The target is a HEAT repeat domain-containing protein from Chloroflexota; the sequence used here may be a single domain of it.

Target sequence: MPEFNEEANKYDELKKMANIATDLQLSGKIRVQAINLLGDMATHESLLVLLNLAANDKLPIEERDLALKRAREIIKKGR

Starting nanobody (VHH) sequence: QVQLVETGGGLVQPGGSLRLSCTASGFTFSDSGMHWVRQAPGKGLEWLSSINSKGTTKSYADSVKGRFTISRDNAKNTLYLQMNSLQPDDTAVYFCARFTFDPSGDLREYWGQGTQVTVSS

Predicted structure:
């Protein structure tokens, strides 16, 4: 059976959520779900993606604010 | 080859100010969001601030909001952090950072070597 690198599989899921969160052709509800899933992942990498989203001027301000809120929760939890 | 080089650190008294610079090369700086992160002695990395490629959207950690200002000059490929009202707890190595997905879909982290800021009476 093929064995998958755990790091490579983690990045595949991360990339999918990041793509959904930035796809303006999708509804805001779906983008918000992706942002919340990134927050739930609560990894170093998902934190970095959320920080990029909080600075993404193509997103509505409510979604940028949510991304920042979720990023700050990850930072606080890791303390 | 991506390079980020921080400068402007030093020794400052409490209440003082410093301006950090980060000079970037090896990528299209004007297309990239940028971040400031610090590491205090014996502690993990602490995110401070982020800025979008245009410089129009800026975010701050609660610990520095109102005291620190992120900015950029895309003509000079330079990122800045203006730090005011510095306190001993701000003592750290300060890094600029860039996070991006490569063509394979992997998240890549680029960090400078850091610049030391020491706040001491």
């Amino acid at each position: 059976m093929p064995e998958f690198n755990e790091e490579a599989n983690k990045y595949d899921e991360l990339k999918k959520m990041a793509n959904i969160a930035t796809d303006l052709q999708l509804s805001g509800k779906i983008r918000v779900q992706a942002i919340n899933l990134l927050g739930d992942m609560a990894t170093h990498e998902s934190l970095l993606v959320l920080l990029n989203l909080a600075a993404n001027d193509k997103l509505p301000i409510e979604e940028r604010d949510l991304a920042l809120k979720r990023a700050r929760e990850i930072i606080k939890k890791g303390r | 080859q991506v390079q980020l080089v921080e400068t402007g650190g030093g020794l400052v008294q409490p209440g003082g100010s410093l301006r950090l610079s980060c000079t970037a090369s090896g990528f299209t700086f004007s297309d990239s969001g940028m971040h400031w992160v610090r590491q205090a002695p014996g502690k993990g990395l602490e995110w401070l601030s982020s800025i979008n490629s245009k410089g129009t959207t800026k975010s701050y950690a609660d610990s520095v909001k109102g005291r620190f200002t992120i900015s950029r000059d895309n003509a000079k490929n330079t990122l800045y952090l203006q730090m005011n009202s510095l306190q001993p707890d701000d003592t750290a190595v300060y890094f600029c950072a860039r996070f991006t997905f490569d063509p394979s879909g992997d998240l890549r982290e680029y960090w400078g070597q850091g610049t030391q800021v020491t706040v001491s009476s």

The site is mostly helical. Target Tyr11, Leu14, Ala18, Leu48, Val49, Leu51, Ala55, Leu68 and Ile75 supply hydrophobic surface, while His44, Glu45, Asn52, Arg72 and the loop residue Asp57 offer polar partners.

Every structure and binding effect described here is computed, not measured. Each design is compared with the parent sequence, the best so far, and all swaps are in the binder.

## Design 1

Ser50Phe + Phe99Pro + Phe101Asn alters CDR2 and CDR3. Binder Ser50 grazes target Leu51 and Ala55. Binder Phe99 rests on target Leu48 and makes a backbone hydrogen bond to target Asn52, while binder Phe101 covers target Leu14, Lys15, Ala18 and Val49.

Predicted binding is greatly reduced, and no reliable complex emerges. Losing two aromatic rings probably strips away hydrophobic packing, though the swaps cannot be judged separately.

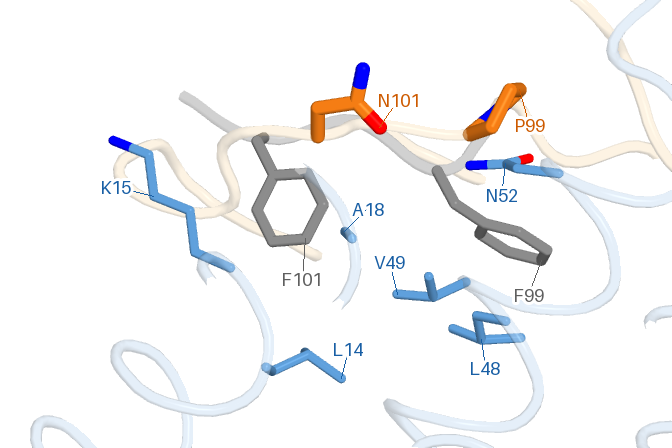
Phe101Asn and Phe99Pro overlaid on the parent's pose near target Leu14, Leu48 and Asn52, with old side chains gray, new ones orange and target residues blue. Only one of the repeated predictions is pictured each time, with dashes for its possible hydrogen bonds; only those that persist from model to model count as bonds in the text.

## Design 2

In Thr57Lys + Ser59Trp + Pro103Tyr + Asp106Trp, binder Thr57, Ser59 and Asp106 originally touch target Ala55, Leu68 and Tyr11, respectively; the proline has no steady partner.

The combination is expected to reduce affinity. Its placement is uncertain, but four larger side chains may be hard to accommodate together.

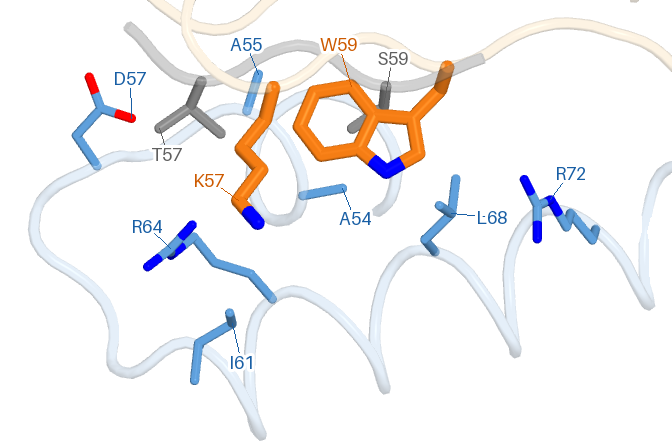
Ser59Trp and Thr57Lys near target Ala55, Arg64 and Leu68.

## Design 3

Gly33Asn + Lys54Ile + Thr56Arg + Ser59Lys spans CDR1 and CDR2. The glycine has no stable contact, the lysine forms a salt bridge with target Asp57, the threonine brushes that aspartate, and the serine meets target Leu68.

Predicted binding is improved, and this becomes the parent sequence. Binder Asn33 hydrogen-bonds to the backbone of target Asn52, and binder Arg56 takes over the salt bridge. Binder Lys59 lies against target Ala54 and Leu68 and pairs with target Asp65. The new polar contacts may help, but none is isolated.

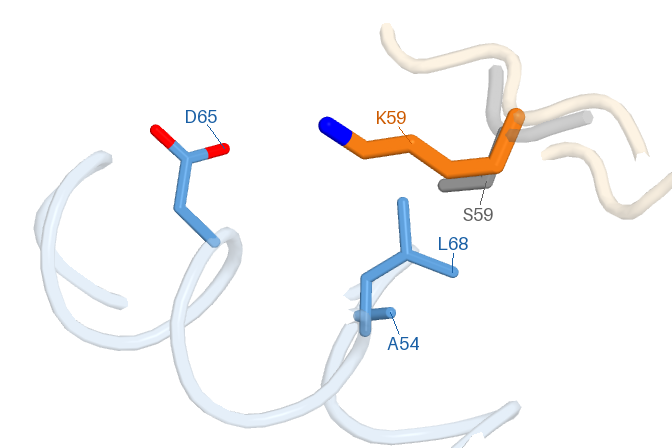
Ser59Lys with target Ala54, Asp65 and Leu68.

## Design 4

His35Asp + Ser50Arg + Phe99His surrounds target Asn52. Binder His35, in CDR1, hydrogen-bonds to that residue and packs against it and target Leu51. The serine skims target Leu51, and the phenylalanine covers target Leu48.

These swaps are expected to reduce affinity sharply, leaving no dependable pose. Placing charges beside target leucines could carry a large desolvation cost.

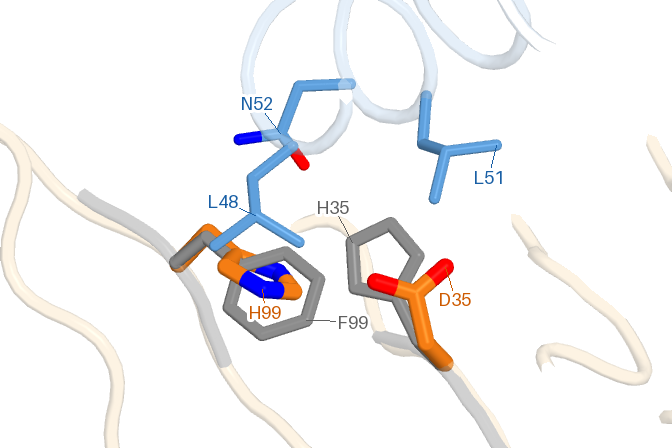
Phe99His and His35Asp overlaid on the parent's pose, with target Leu48, Leu51 and Asn52.

## Design 5

Phe99Leu alone replaces the CDR3 ring lying on target Leu48.

Predicted binding is greatly reduced, and the binder cannot be placed with confidence. Since leucine is also hydrophobic, the ring's size and flat shape probably matter.

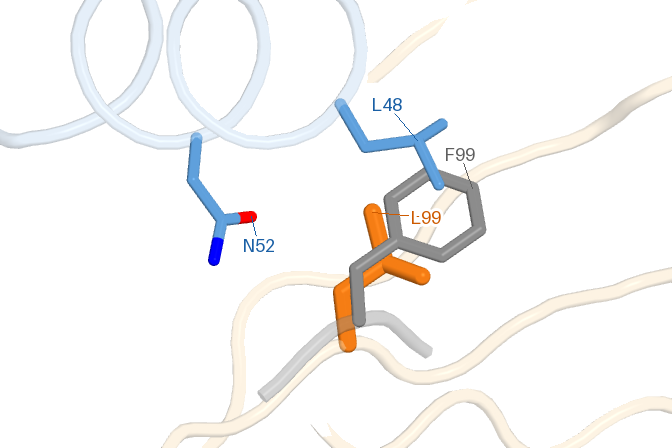
Phe99Leu with target Leu48 and Asn52.

## Design 6

Next comes Asn52Asp + Arg56Lys + Phe99Met + Leu107Thr. Binder Asn52 hydrogen-bonds to target Asp57, the arginine's partner, and to the backbone of target Ala55. Binder Leu107 touches target Leu14, Glu45 and Val49 and shares target Leu48 with the phenylalanine.

A large loss of affinity is predicted, with no trustworthy structure. Thinner CDR3 packing and repulsion from target Asp57 are both plausible causes.

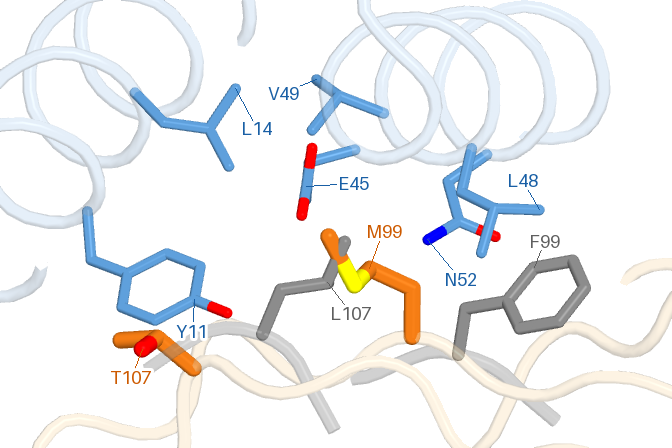
Leu107Thr and Phe99Met near target Leu14, Glu45 and Leu48.

## Design 7

Asn52Phe + Ile54Phe + Phe99Tyr replaces the asparagine bonded to target Ala55 and Asp57, an isoleucine just reaching that aspartate, and the ring on target Leu48.

Predicted binding is much reduced, and the new contacts are uncertain. Phenylalanine cannot reproduce the asparagine's side-chain hydrogen bonds, and tyrosine's hydroxyl may lack a partner.

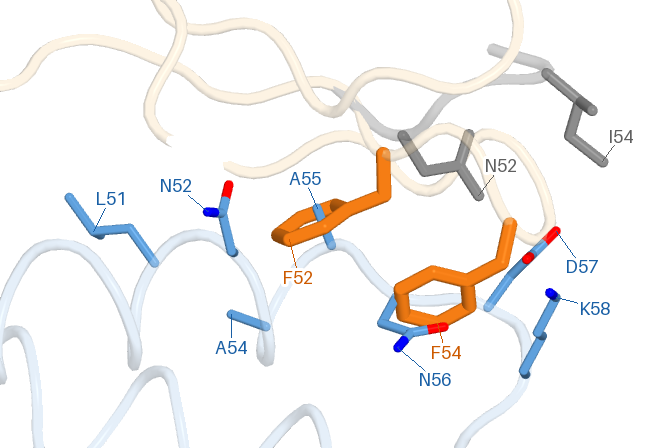
Asn52Phe and Ile54Phe overlaid on the parent's pose near target Ala55 and Asp57.

## Design 8

Arg56Asn + Phe101Tyr + Glu109Ser changes the salt-bridge partner of target Asp57, the ring over target Leu14 and Ala18, and a CDR3 glutamate that hydrogen-bonds to target His44 and touches target Leu48.

This set is expected to reduce affinity greatly. No pose is convincing; lost polar contacts or a hydroxyl in a hydrophobic patch could be responsible.

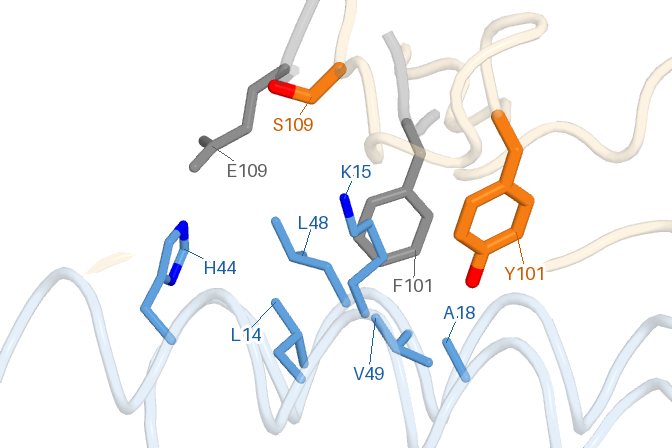
Phe101Tyr and Glu109Ser near target Leu14, Ala18 and His44.

## Design 9

His35Tyr exchanges the histidine that sits against target Leu51 and hydrogen-bonds to target Asn52.

Predicted binding is severely reduced, without a well-defined complex. Tyrosine is probably too long to keep the histidine's fit and hydrogen-bond geometry.

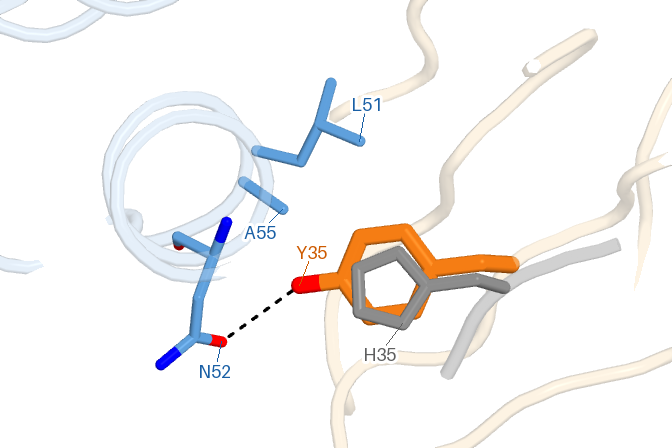
His35Tyr with target Leu51, Asn52 and Ala55.

## Design 10

Ile54Lys restores the starting residue where isoleucine only brushes target Asp57.

Predicted binding is essentially unchanged, so the parent sequence stays. The lysine finds no steady contact, perhaps because binder Arg56 already engages the aspartate.

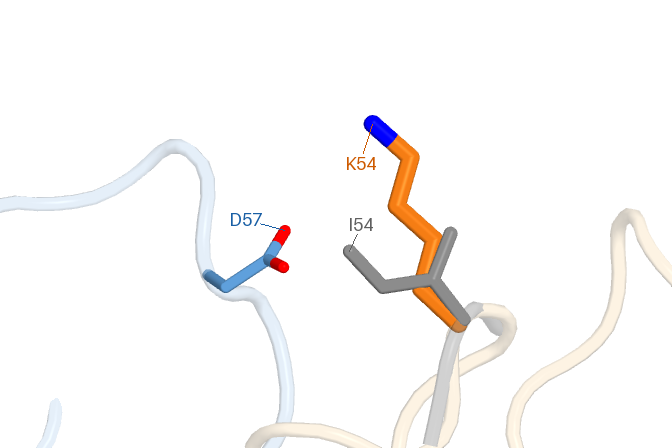
Ile54Lys with target Asp57.

## Design 11

Asn33Pro replaces the CDR1 residue that hydrogen-bonds to the backbone of target Asn52.

Expected affinity is about the same, and the swap is not kept. Proline rests against the same target residue, so packing may offset the lost bond.

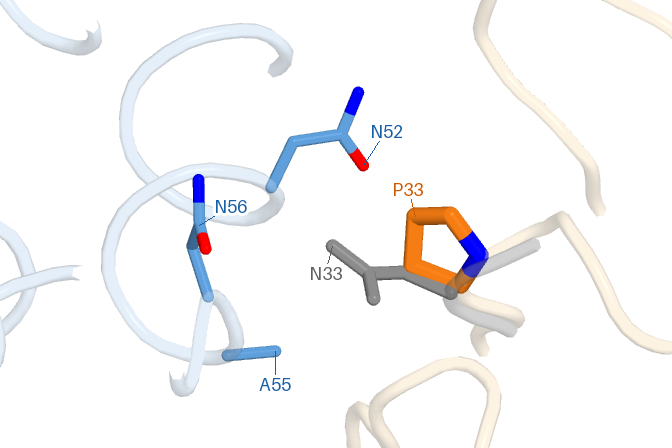
Asn33Pro with target Asn52, Ala55 and Asn56.

## Design 12

Asn33Asp + Ile51Phe + Arg56Ser + Phe101Val involves, in order, the bond to target Asn52, a glancing contact with target Ala55, the bridge to target Asp57 and the packing around target Leu14.

Predicted binding is greatly reduced, and no reliable pose results. Valine may be too small for the hydrophobic patch, although the other swaps could contribute.

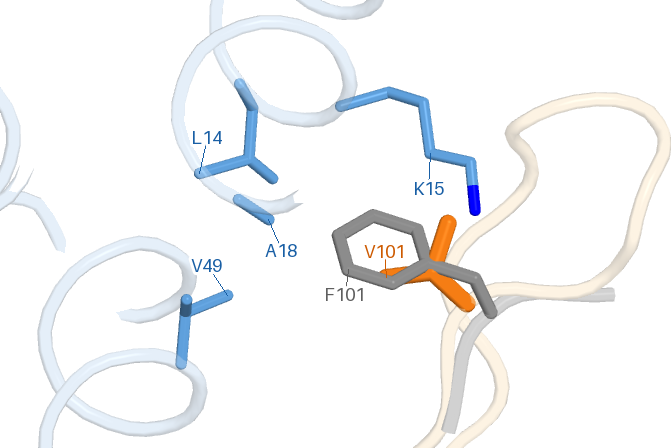
Phe101Val overlaid on the parent's pose, with target Leu14, Lys15, Ala18 and Val49.

## Design 13

Asn52Ile + Phe99Leu + Leu107Arg changes a hydrogen-bond partner of target Asp57 and two side chains on target Leu48.

Affinity is expected to fall steeply, and the binding geometry is unresolved. Phe99Leu sufficed for such a loss in design 5, so little can be inferred about the other swaps.

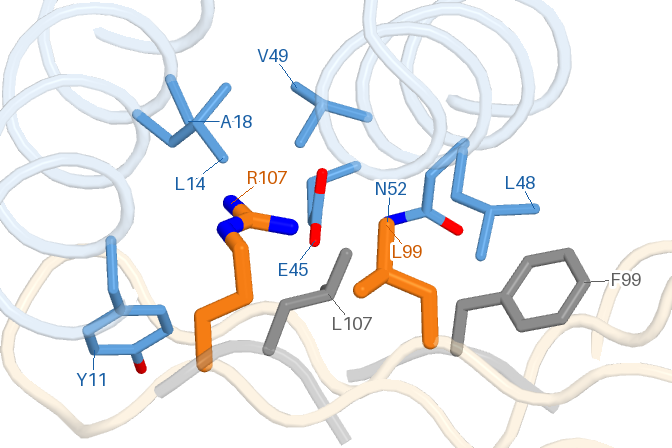
Leu107Arg and Phe99Leu near target Leu14, Glu45 and Leu48.

## Design 14

Lys59Ser shortens the CDR2 side chain that contacts target Ala54 and Leu68 and forms a salt bridge with target Asp65.

The swap is expected to enhance affinity and is carried forward. Serine still touches target Leu68, and binder Asn33 gains a hydrogen bond to target Asn52, while some packing is lost at binder His35, Trp47 and Leu107. These contacts do not clearly explain the gain; the salt bridge may not repay the cost of desolvating and immobilizing lysine.

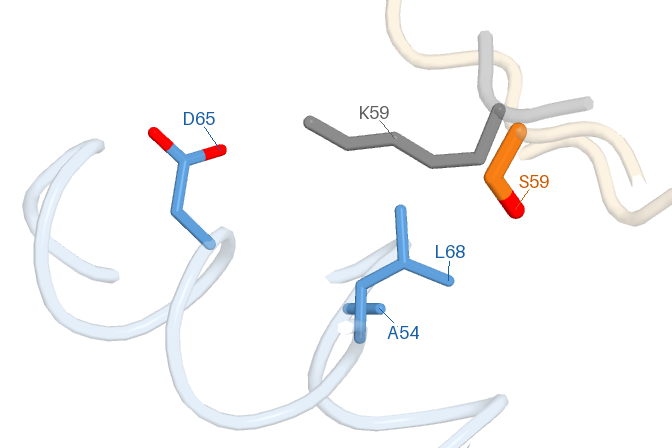
Lys59Ser with target Ala54, Asp65 and Leu68.

## Design 15

In Ile54Lys + Asp106Tyr + Leu107Phe, the outgoing isoleucine grazes target Asp57, the aspartate meets target Tyr11, and the leucine contacts target Tyr11, Leu14, Glu45 and Leu48.

Predicted binding is improved, giving a new parent sequence. Binder Tyr106 lies against target Tyr11, binder Phe107 adds target Val49 to the leucine's contacts, and binder Trp47 regains target Leu68. Binder Lys54 has no steady partner and was neutral in design 10, so fuller packing by one or both rings is the likely cause.

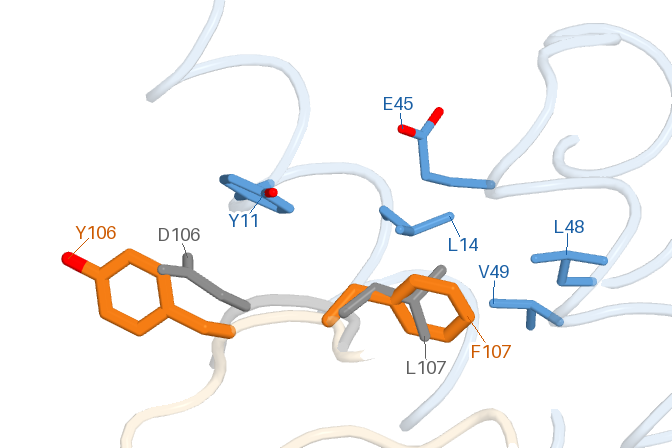
Leu107Phe and Asp106Tyr with target Tyr11, Leu14, Leu48 and Val49.

## Design 16

Arg56Lys + Ser59Gly + Glu109Asp trims the side chains meeting target Asp57, Leu68 and His44, respectively.

Although charge is conserved, predicted binding is greatly reduced, and the parent sequence stands. The pose is uncertain, but the shorter side chains may fail to reach their partners.

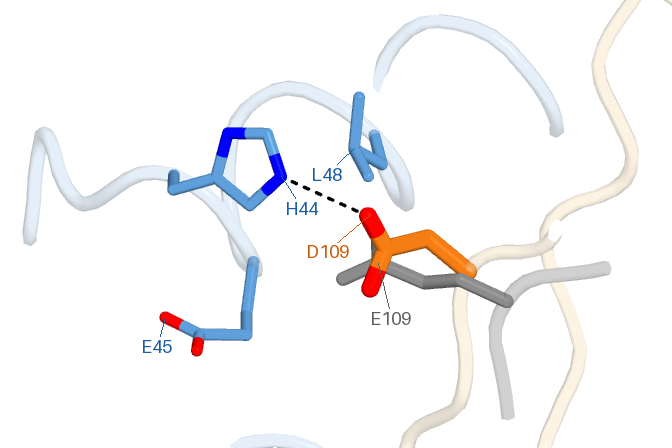
Glu109Asp with target His44, Glu45 and Leu48.

## What the target favors

Design 15 ranks highest, with predicted binding far better than the start. It differs from the start by Gly33Asn + Thr56Arg + Asp106Tyr + Leu107Phe.

Final sequence: QVQLVETGGGLVQPGGSLRLSCTASGFTFSDSNMHWVRQAPGKGLEWLSSINSKGRTKSYADSVKGRFTISRDNAKNTLYLQMNSLQPDDTAVYFCARFTFDPSGYFREYWGQGTQVTVSS

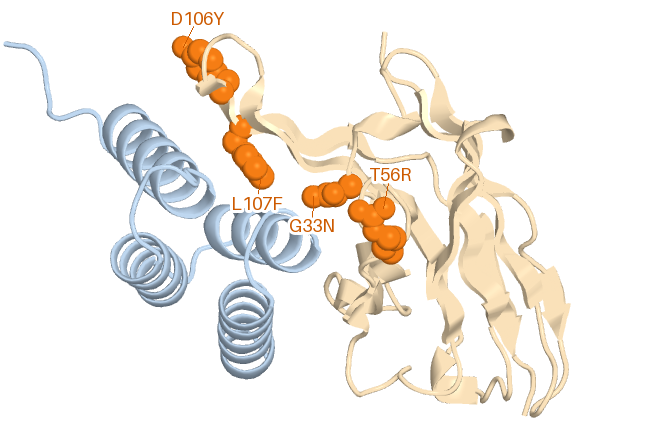
The final complex, with the target pale blue, the binder pale orange and side chains that differ from the start as orange spheres.

The predictions favor an aromatic CDR3: binder Phe99 on target Leu48, binder Phe101 and Phe107 around target Leu14 and Val49, and binder Tyr106 on target Tyr11. Single swaps most firmly support keeping binder Phe99 and His35, the latter hydrogen-bonded to target Asn52.

Around this core, they favor binder Asn52 and Arg56 facing target Asp57, a small serine at binder position 59, and binder Glu109 reaching target His44. Binder framework residues Trp47, Tyr60 and Asp62 also make contacts but were never varied. Binder positions 33 and 54 tolerate the single swaps tried.

The predictions argue against leucine at binder position 99, tyrosine at 35 and lysine at 59. Less directly, they discourage replacing binder Phe101 or shortening the polar side chains at 56 and 109, even when the substitution looks conservative.